The target is a winged helix-turn-helix domain-containing protein from Escherichia.

Target sequence: MEKADSLNEIRVDTLKNLIIVKGEPNLLSKNECLLIKYFYERQGVIISRDELIQQCWPGRVVSPTSLPVAIKHIRDILKKAGHNDAIKTHKGEGYSLLPNILEIDFIDTHTESKSGDLKKNRKK

Starting minibinder sequence: QSPEEDDGISDEEIERIIERLQRELDEFAERGDRAGLRRIYREAQRLLQRDAVKNNQDFSDQLLDILDVIERAIAA

Predicted starting complex, target first:
């Protein structure tokens, strides 16, 4: 998806643990990849800290700062993409991703639609 | 006077303080140091009162998160 819509485009490669912002790759942990995917699937929903830990650090004993450090890292990357306030802290409740503010393309080897989009990309 | 007179603290310094508070939180929680947890709680509260933090939602959100984490750790 490297067409003329490269402005503010965000791509996440969950196999390589990369988030690509304005063409620049940034390393993510596996847990951070899970985190951004979980937020994206539930845009606009306040998700509790316990739910985020359970879903994104499954079966793990985590430190008290594992989640806030991961949130900070993701915020820093989204800030580079021009999204300073995409993830909101709800004191005593958890976090939410603002709806319809991000457009993330998740790179998944199983869902490639090579024949259609690839041809259009080359000619434009 | 001017906005910079109010604090004299840079964004980079605030970020370094927040990083330190997070490291100390993990250390104090691991060893059960409740006095240490209370100290960094008050420090985070004081930082939230500074204009440089109030005017930056990212900093405010990170510090509110630290407060919530400490409150849960002390209540246990």
């Amino acid at each position: 998806m490297e067409k003329a819509d490269s402005l503010n485009e965000i791509r996440v490669d969950t196999l390589k643990n990369l988030i690509i912002v304005k063409g620049e790759p940034n390393l993510l942990s596996k847990n951070e990849c899970l985190l951004i995917k979980y937020f994206y699937e539930r845009q606009g929903v306040i998700i509790s800290r316990d739910e985020l830990i359970q879903q994104c650090w499954p079966g793990r004993v985590v430190s008290p700062t594992s989640l806030p450090v991961a949130i900070k890292h993701i915020r820093d990357i989204l800030k580079k993409a021009g999204h300073n306030d995409a993830i909101k802290t709800h004191k005593g409740e958890g976090y939410s991703l603002l709806p319809n503010i991000l457009e993330i393309d998740f790179i998944d080897t199983h869902t490639e639609s090579k024949s259609g989009d690839l041809k259009k990309n080359r000619k434009k | 006077q001017s906005p910079e007179e109010d604090d004299g603290i840079s964004d980079e310094e605030i970020e370094r303080i927040i990083e330190r508070l997070q490291r100390e939180l993990d250390e104090f929680a691991e060893r059960g140091d409740r006095a240490g947890l209370r100290r960094i709680y008050r420090e985070a509260q004081r930082l939230l009162q500074r204009d440089a933090v109030k005017n930056n939602q990212d900093f405010s959100d990170q510090l509110l998160d630290i407060l919530d984490v400490i409150e849960r750790a002390i209540a246990a």

All structures and outcomes here come from a structural model and are plausible predictions, unverified by experiment.

## Variant 1: position 25

The edit p.Leu25Val leaves predicted binding essentially unchanged. In the binder's first helix, leucine lies against target Pro64 and Thr65, while the shorter valine reaches only Thr65. The proline contact appears to contribute little, and the starting design stays.

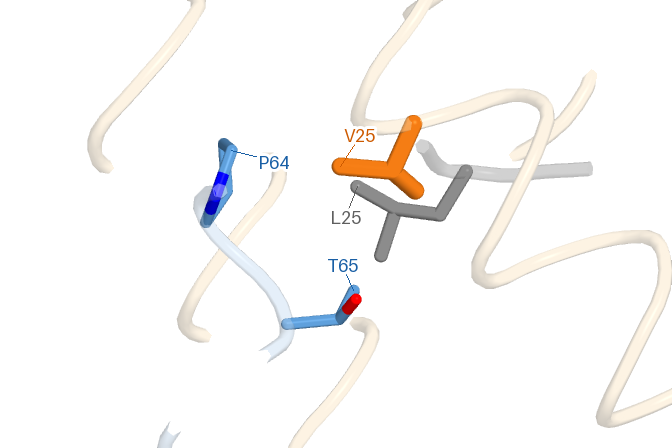
The edit p.Leu25Val near target Pro64 and Thr65, with the old side chain gray, the new one orange and target residues blue. In every panel, a dashed line is a polar contact in that particular model; the text counts only contacts that most of the models share.

## Variant 2: positions 26, 62 and 69

The calculation disfavors p.Asp26Gly + p.Gln62Glu + p.Val69Phe. Binder Asp26 hydrogen-bonds to target Ser63 and Thr65, while Gln62 and Val69, in the fourth helix, meet target Lys72 and Pro64. The variant cannot be placed reliably. Glycine cannot make those side-chain bonds, but the other edits may also contribute.

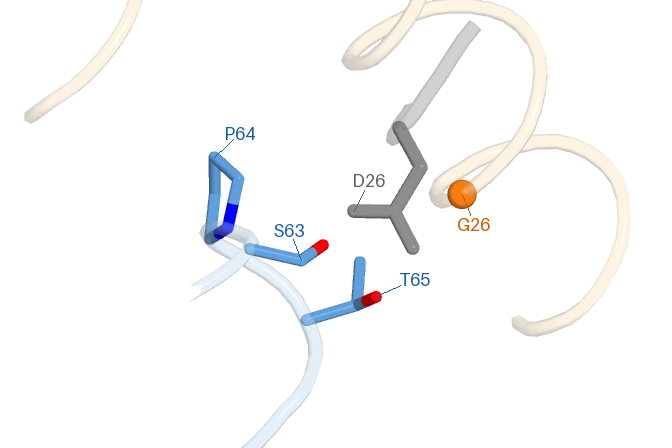
The edit p.Asp26Gly near target Ser63, Pro64 and Thr65.

## Variant 3: position 61

With p.Asp61Tyr, the design is predicted to bind better. This fourth-helix position gives up a salt bridge to target Arg75, keeps its contact with Arg75 and Thr89, and gains a hydrogen bond to target Asp85. The broad ring and polar tip probably suit this surface better than a short acid. The edit is carried forward.

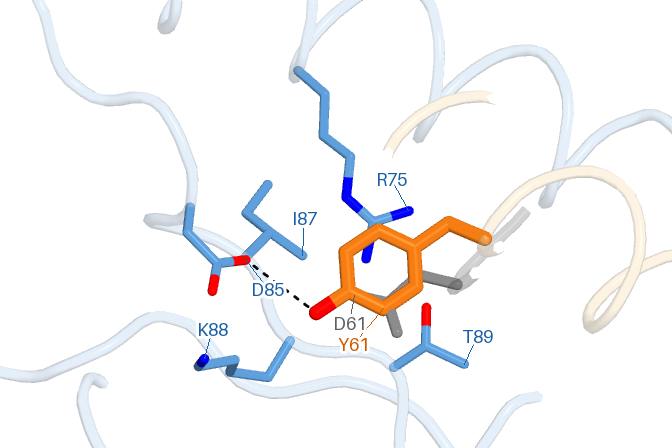
The edit p.Asp61Tyr among target Arg75, Asp85, Ile87, Lys88 and Thr89.

## Variant 4: positions 26 and 51

The pair p.Asp26Asn + p.Asp51Glu is predicted to bind worse than the best design so far. Binder Asp26 bonds to target Ser63 and Thr65, whereas Asp51, in the third helix, has no consistent partner. Both edits are conservative, and the variant's uncertain placement leaves the decline unexplained.

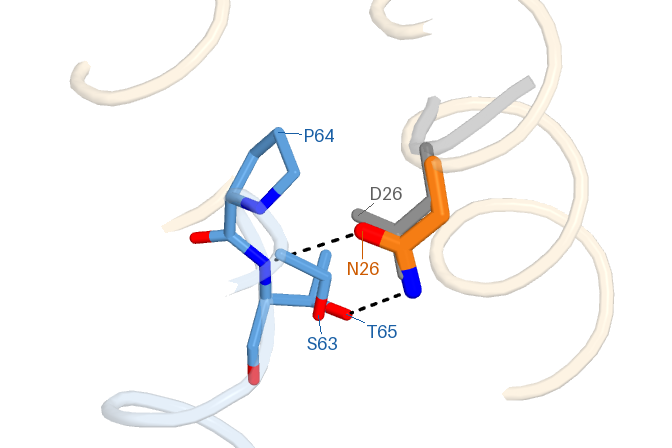
The edit p.Asp26Asn beside target Ser63, Pro64 and Thr65.

## Variant 5: positions 26 and 29

Combining p.Asp26Glu + p.Ala29Leu is disfavored by the calculation. No dependable binding geometry emerges. Glutamate may overreach target Ser63 and Thr65, or leucine may crowd the spot where binder Ala29 grazes target Pro64.

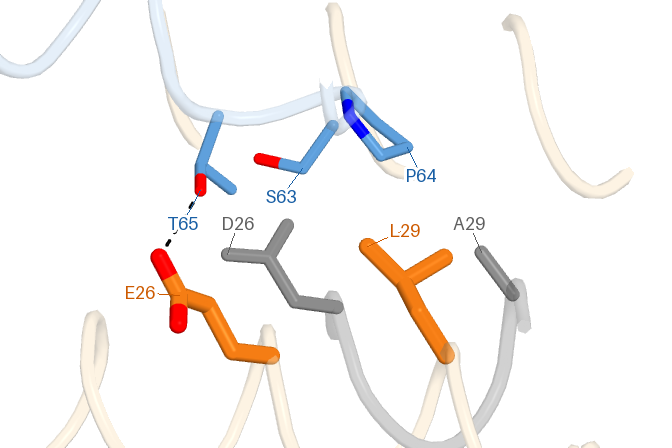
The edits p.Asp26Glu + p.Ala29Leu near target Ser63, Pro64 and Thr65.

## Variant 6: positions 26, 57 and 62

For p.Asp26Asn + p.Gln57Gly + p.Gln62Asn, predicted binding is much worse. The original residues meet target Ser63 and Thr65, Asp85 (lightly), and Lys72, respectively; the new contacts are unresolved. Glycine could destabilize the start of the binder's fourth helix, although its effect is not isolated.

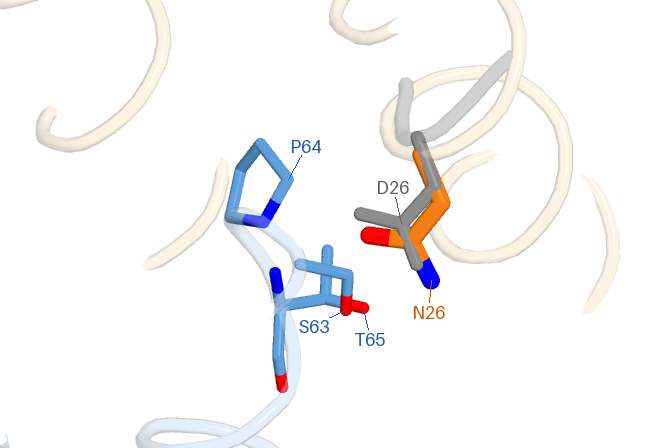
The edit p.Asp26Asn, overlaid on the earlier pose, with target Ser63, Pro64 and Thr65.

## Variant 7: positions 58 and 69

The calculation disfavors p.Asp58Tyr + p.Val69Leu. Binder Asp58 sits near the similarly charged target Asp76 but also pairs with target Lys79, and binder Val69 rests against target Pro64. With the variant's orientation unsettled, losing the salt bridge and adding bulk are both possible causes.

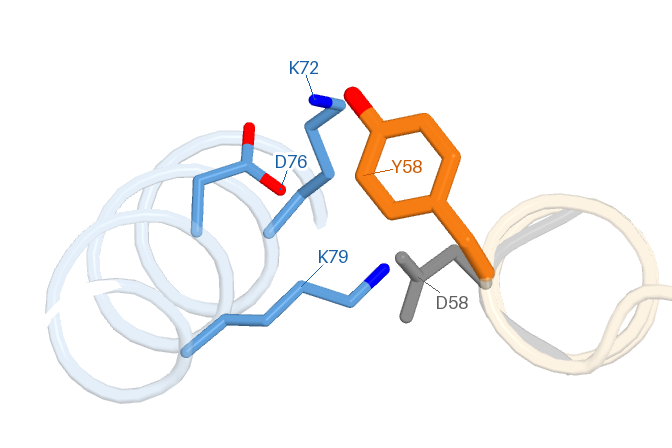
The edit p.Asp58Tyr, overlaid on the earlier pose, with target Lys72, Asp76 and Lys79.

## Variant 8: positions 22 and 62

The design carrying p.Gln22Tyr + p.Gln62Asn is predicted to bind much better. In the first helix, Gln22 reaches only target Thr65, while tyrosine also covers Pro68, Val69 and Lys72, a patch rich in nonpolar surface. Binder Asn62 keeps the Lys72 contact and adds a hydrogen bond to target Arg75. Binder Glu15 and Ile18 also engage Lys72, while a few contacts elsewhere lapse. Either edit may drive the gain, and both are retained.

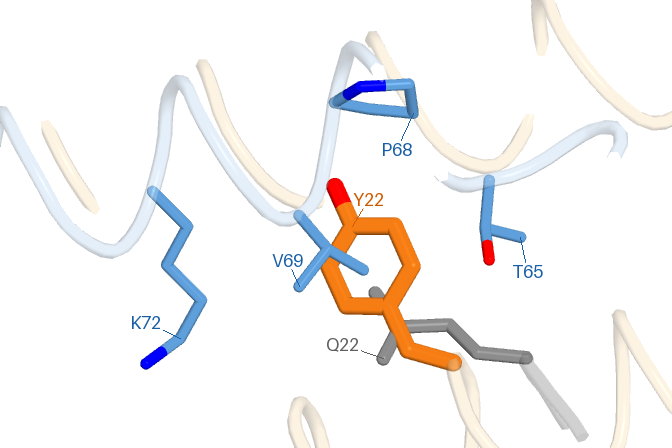
The edit p.Gln22Tyr against target Thr65, Pro68, Val69 and Lys72.

## Variant 9: position 71

Introducing p.Glu71Gln is strongly disfavored by the calculation. Glutamate, late in the binder's fourth helix, forms a salt bridge with target Lys91; glutamine finds no lasting partner. Binder Ile18, Asp58 and Asp68 also lose contacts. Because the two side chains are nearly the same shape, the negative charge is probably what matters.

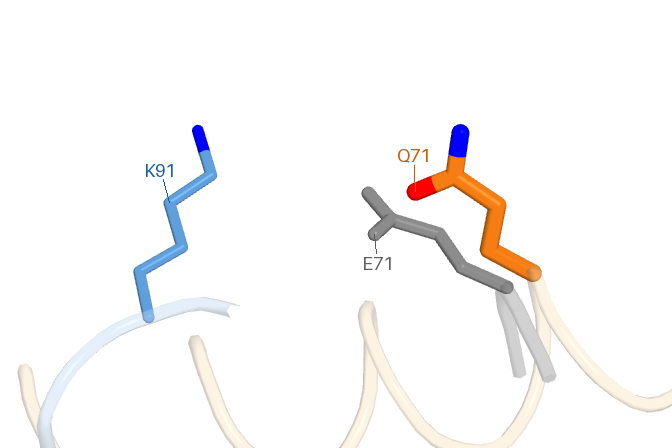
The edit p.Glu71Gln beside target Lys91.

## Variant 10: position 29

With p.Ala29Glu, predicted binding is much worse. The binder's alanine just brushes target Pro64, and the glutamate variant has no reliable placement. Together with the earlier leucine variant, this suggests limited room beside the proline, whose ring also offers nothing to a charge.

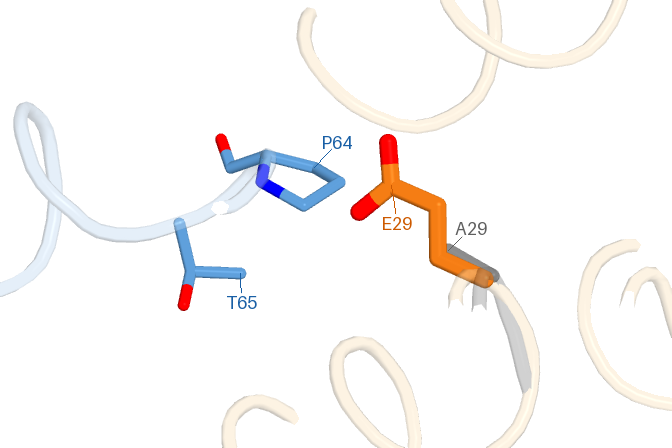
The edit p.Ala29Glu, overlaid on the earlier pose, with target Pro64 and Thr65.

## Variant 11: positions 61, 62 and 68

The calculation strongly disfavors p.Tyr61Trp + p.Asn62Trp + p.Asp68Pro. In the best design so far, Tyr61 lies across target Arg75, Ile87, Lys88 and Thr89, Asn62 bonds to Arg75, and Asp68 bonds to target Lys91 and Gly92. The new arrangement is unclear. Adjacent tryptophans may crowd the interface, and proline likely distorts the helix.

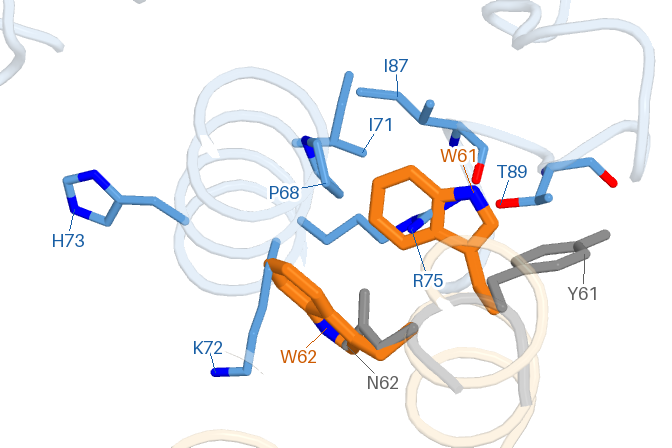
The edits p.Tyr61Trp + p.Asn62Trp, overlaid on the earlier pose, near target Lys72, Arg75, Ile87 and Thr89.

## Variant 12: positions 22 and 56

The variant p.Tyr22Trp + p.Asn56Leu is predicted to bind much worse. Binder Tyr22 covers the patch around target Pro68, while loop residue Asn56 only skims target Lys79. The model settles on no clear complex. Tryptophan may be too large, or leucine may disturb the binder's loop.

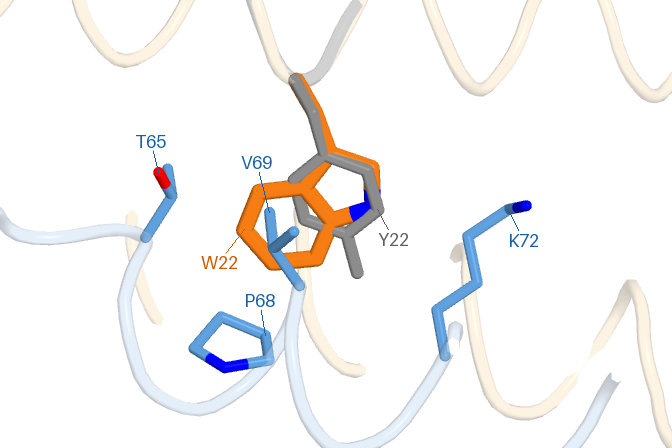
The edit p.Tyr22Trp, overlaid on the earlier pose, with target Thr65, Pro68, Val69 and Lys72.

## Variant 13: positions 15 and 19

The pair p.Glu15Asp + p.Glu19Thr is favored by the calculation. Both sit in the first helix. Asp15 preserves the salt bridge to target Lys72 and remains near the acidic target Asp76, while Thr19 trades a second bridge to Lys72 for a faint contact. These contacts do not explain the gain, though one acidic partner appears sufficient. Both edits are carried forward.

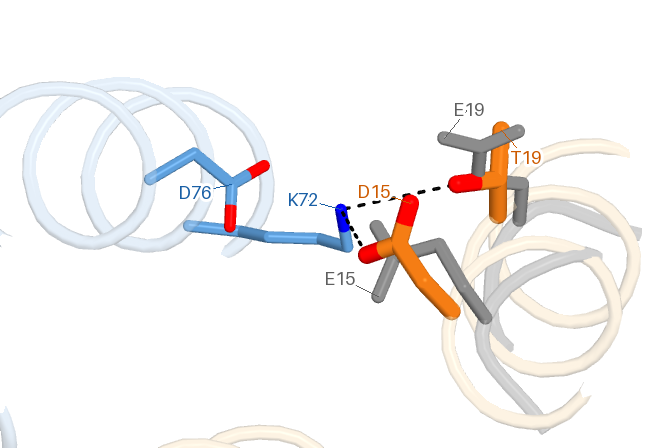
The edits p.Glu15Asp + p.Glu19Thr near target Lys72 and Asp76.

## Variant 14: positions 22, 61 and 62

Predicted binding is much worse for p.Tyr22Lys + p.Tyr61Ile + p.Asn62Asp. The edits remove both rings that cover the target and charge the residue bonded to target Arg75. No trustworthy placement results. Binder Lys22 might also be repelled by target Lys72, but the effects cannot be separated.

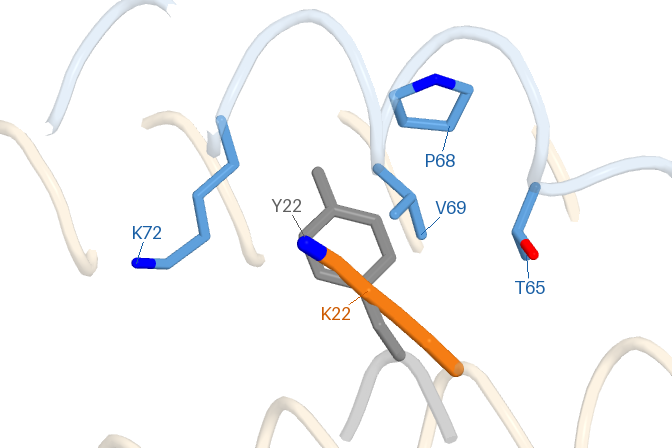
The edit p.Tyr22Lys near target Thr65, Pro68, Val69 and Lys72.

## Variant 15: positions 22 and 25

The calculation strongly disfavors p.Tyr22Thr + p.Leu25Glu. Threonine keeps target Thr65 but loses Pro68, Val69 and Lys72, and glutamate makes only slight contact with Thr65, where leucine rested. Binder Asp26 and Asp58 also lose hydrogen bonds. Reduced nonpolar coverage probably loosens the first helix.

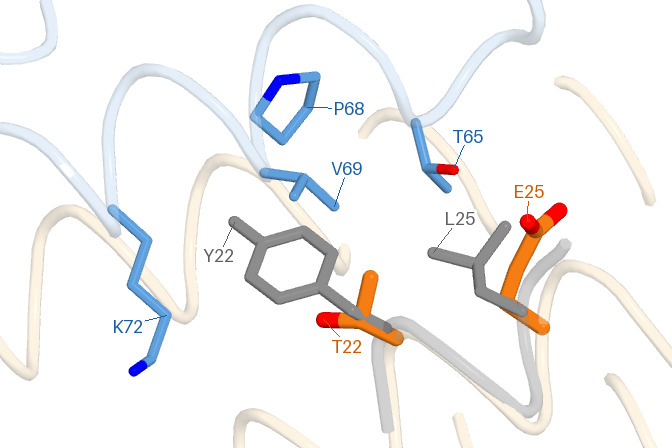
The edits p.Tyr22Thr + p.Leu25Glu near target Thr65, Pro68, Val69 and Lys72.

## Variant 16: positions 57 and 58

With p.Gln57Asp + p.Asp58Pro, the design is predicted to bind much worse. Binder Asp57 still touches target Asp85 but now brings a matching charge. Pro58 meets target Asn84, giving up the Arg75 contact and a hydrogen bond to Asp85's backbone. A new salt bridge from binder Asp68 to target Arg49 apparently fails to offset the repulsion and lost bonding.

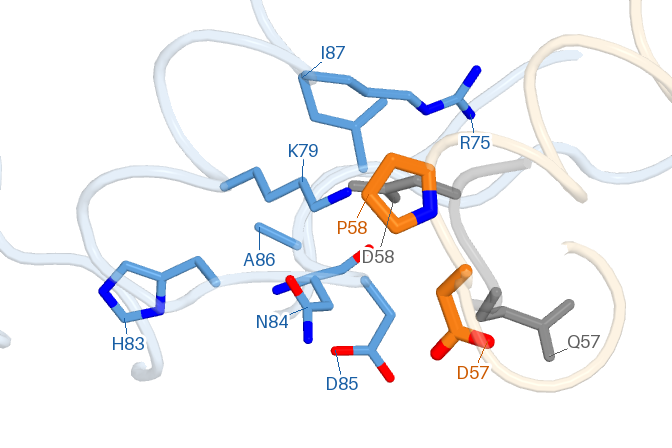
The edits p.Gln57Asp + p.Asp58Pro near target Arg75, Asn84 and Asp85.

## Variant 17: positions 22, 26 and 67

The combination p.Tyr22Leu + p.Asp26Asn + p.Leu67Gln is predicted to bind better. Leu22 keeps target Pro68 and Val69 but releases Thr65 and Lys72, suggesting that covering the hydrophobic pair is enough. Asn26 still hydrogen-bonds to target Ser63 and Thr65, though no longer to the latter's backbone, so charge seems unnecessary here. Gln67 largely withdraws from target Lys91, which leucine touched. With contacts mostly lost, the source of the gain is unclear. All three edits are retained.

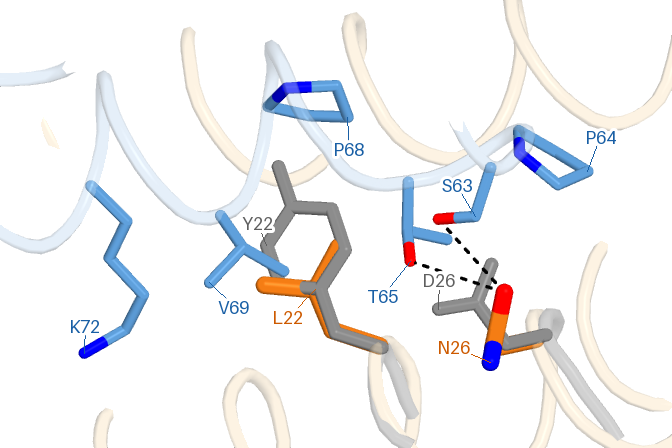
The edits p.Tyr22Leu + p.Asp26Asn near target Ser63, Thr65, Pro68 and Val69.

## Variant 18: positions 61, 65 and 68

The calculation strongly disfavors p.Tyr61Lys + p.Asp65Tyr + p.Asp68Asn. In the best design so far, Tyr61 covers target Arg75 and the neighboring strand, Asp65 bonds to target Arg75, Thr89 and Tyr95, and Asp68 pairs with target Arg49 and Lys91. The variant's position is indeterminate. Removing two acids and adding a lysine probably suits this basic surface poorly.

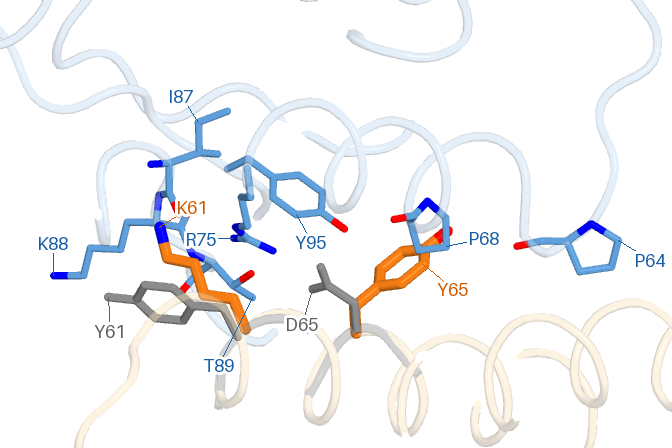
The edits p.Tyr61Lys + p.Asp65Tyr, overlaid on the earlier pose, near target Arg75, Thr89 and Tyr95.

## Final design and target preferences

Variant 17 is best overall, with a confidently modelled interface and much better predicted binding than the start. It carries p.Glu15Asp + p.Glu19Thr + p.Gln22Leu + p.Asp26Asn + p.Asp61Tyr + p.Gln62Asn + p.Leu67Gln.

Final sequence: QSPEEDDGISDEEIDRIITRLLRELNEFAERGDRAGLRRIYREAQRLLQRDAVKNNQDFSYNLLDIQDVIERAIAA

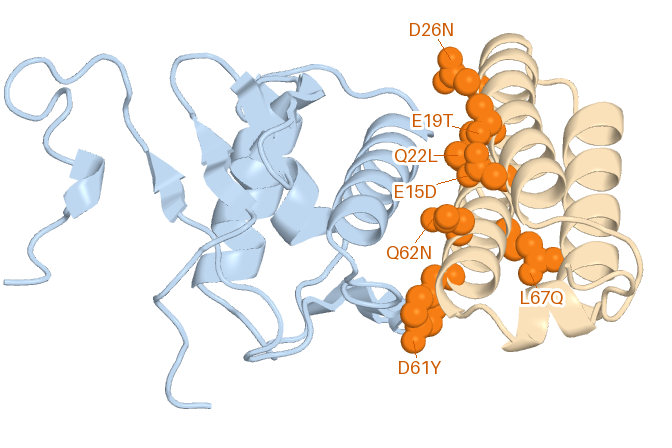
The final complex, with the target pale blue, the binder pale orange and side chains that differ from the start as orange spheres.

On the binder's first helix, the predictions favor leucine or tyrosine at 22 over target Pro68 and Val69, a nonpolar residue at 25, a short hydrogen-bonding side chain at 26 for target Ser63 and Thr65, and alanine at 29. Binder Asp15, Ile18 and Thr19 surround target Lys72.

On the fourth helix, they favor tyrosine at 61 and asparagine at 62 around target Arg75, and acids at 58, 65, 68 and 71 facing target Arg75, Arg49 and Lys91. The clearest single-edit evidence supports Tyr61, Glu71 and Ala29.

The predictions argue against neutralizing binder Glu71 or placing an acid at 29. More tentatively, since these edits came in combination, they disfavor larger residues at 69, tryptophan or nonaromatic polar replacements at 22, an acid at 57 beside target Asp85, and glycine or proline in the contacting helices.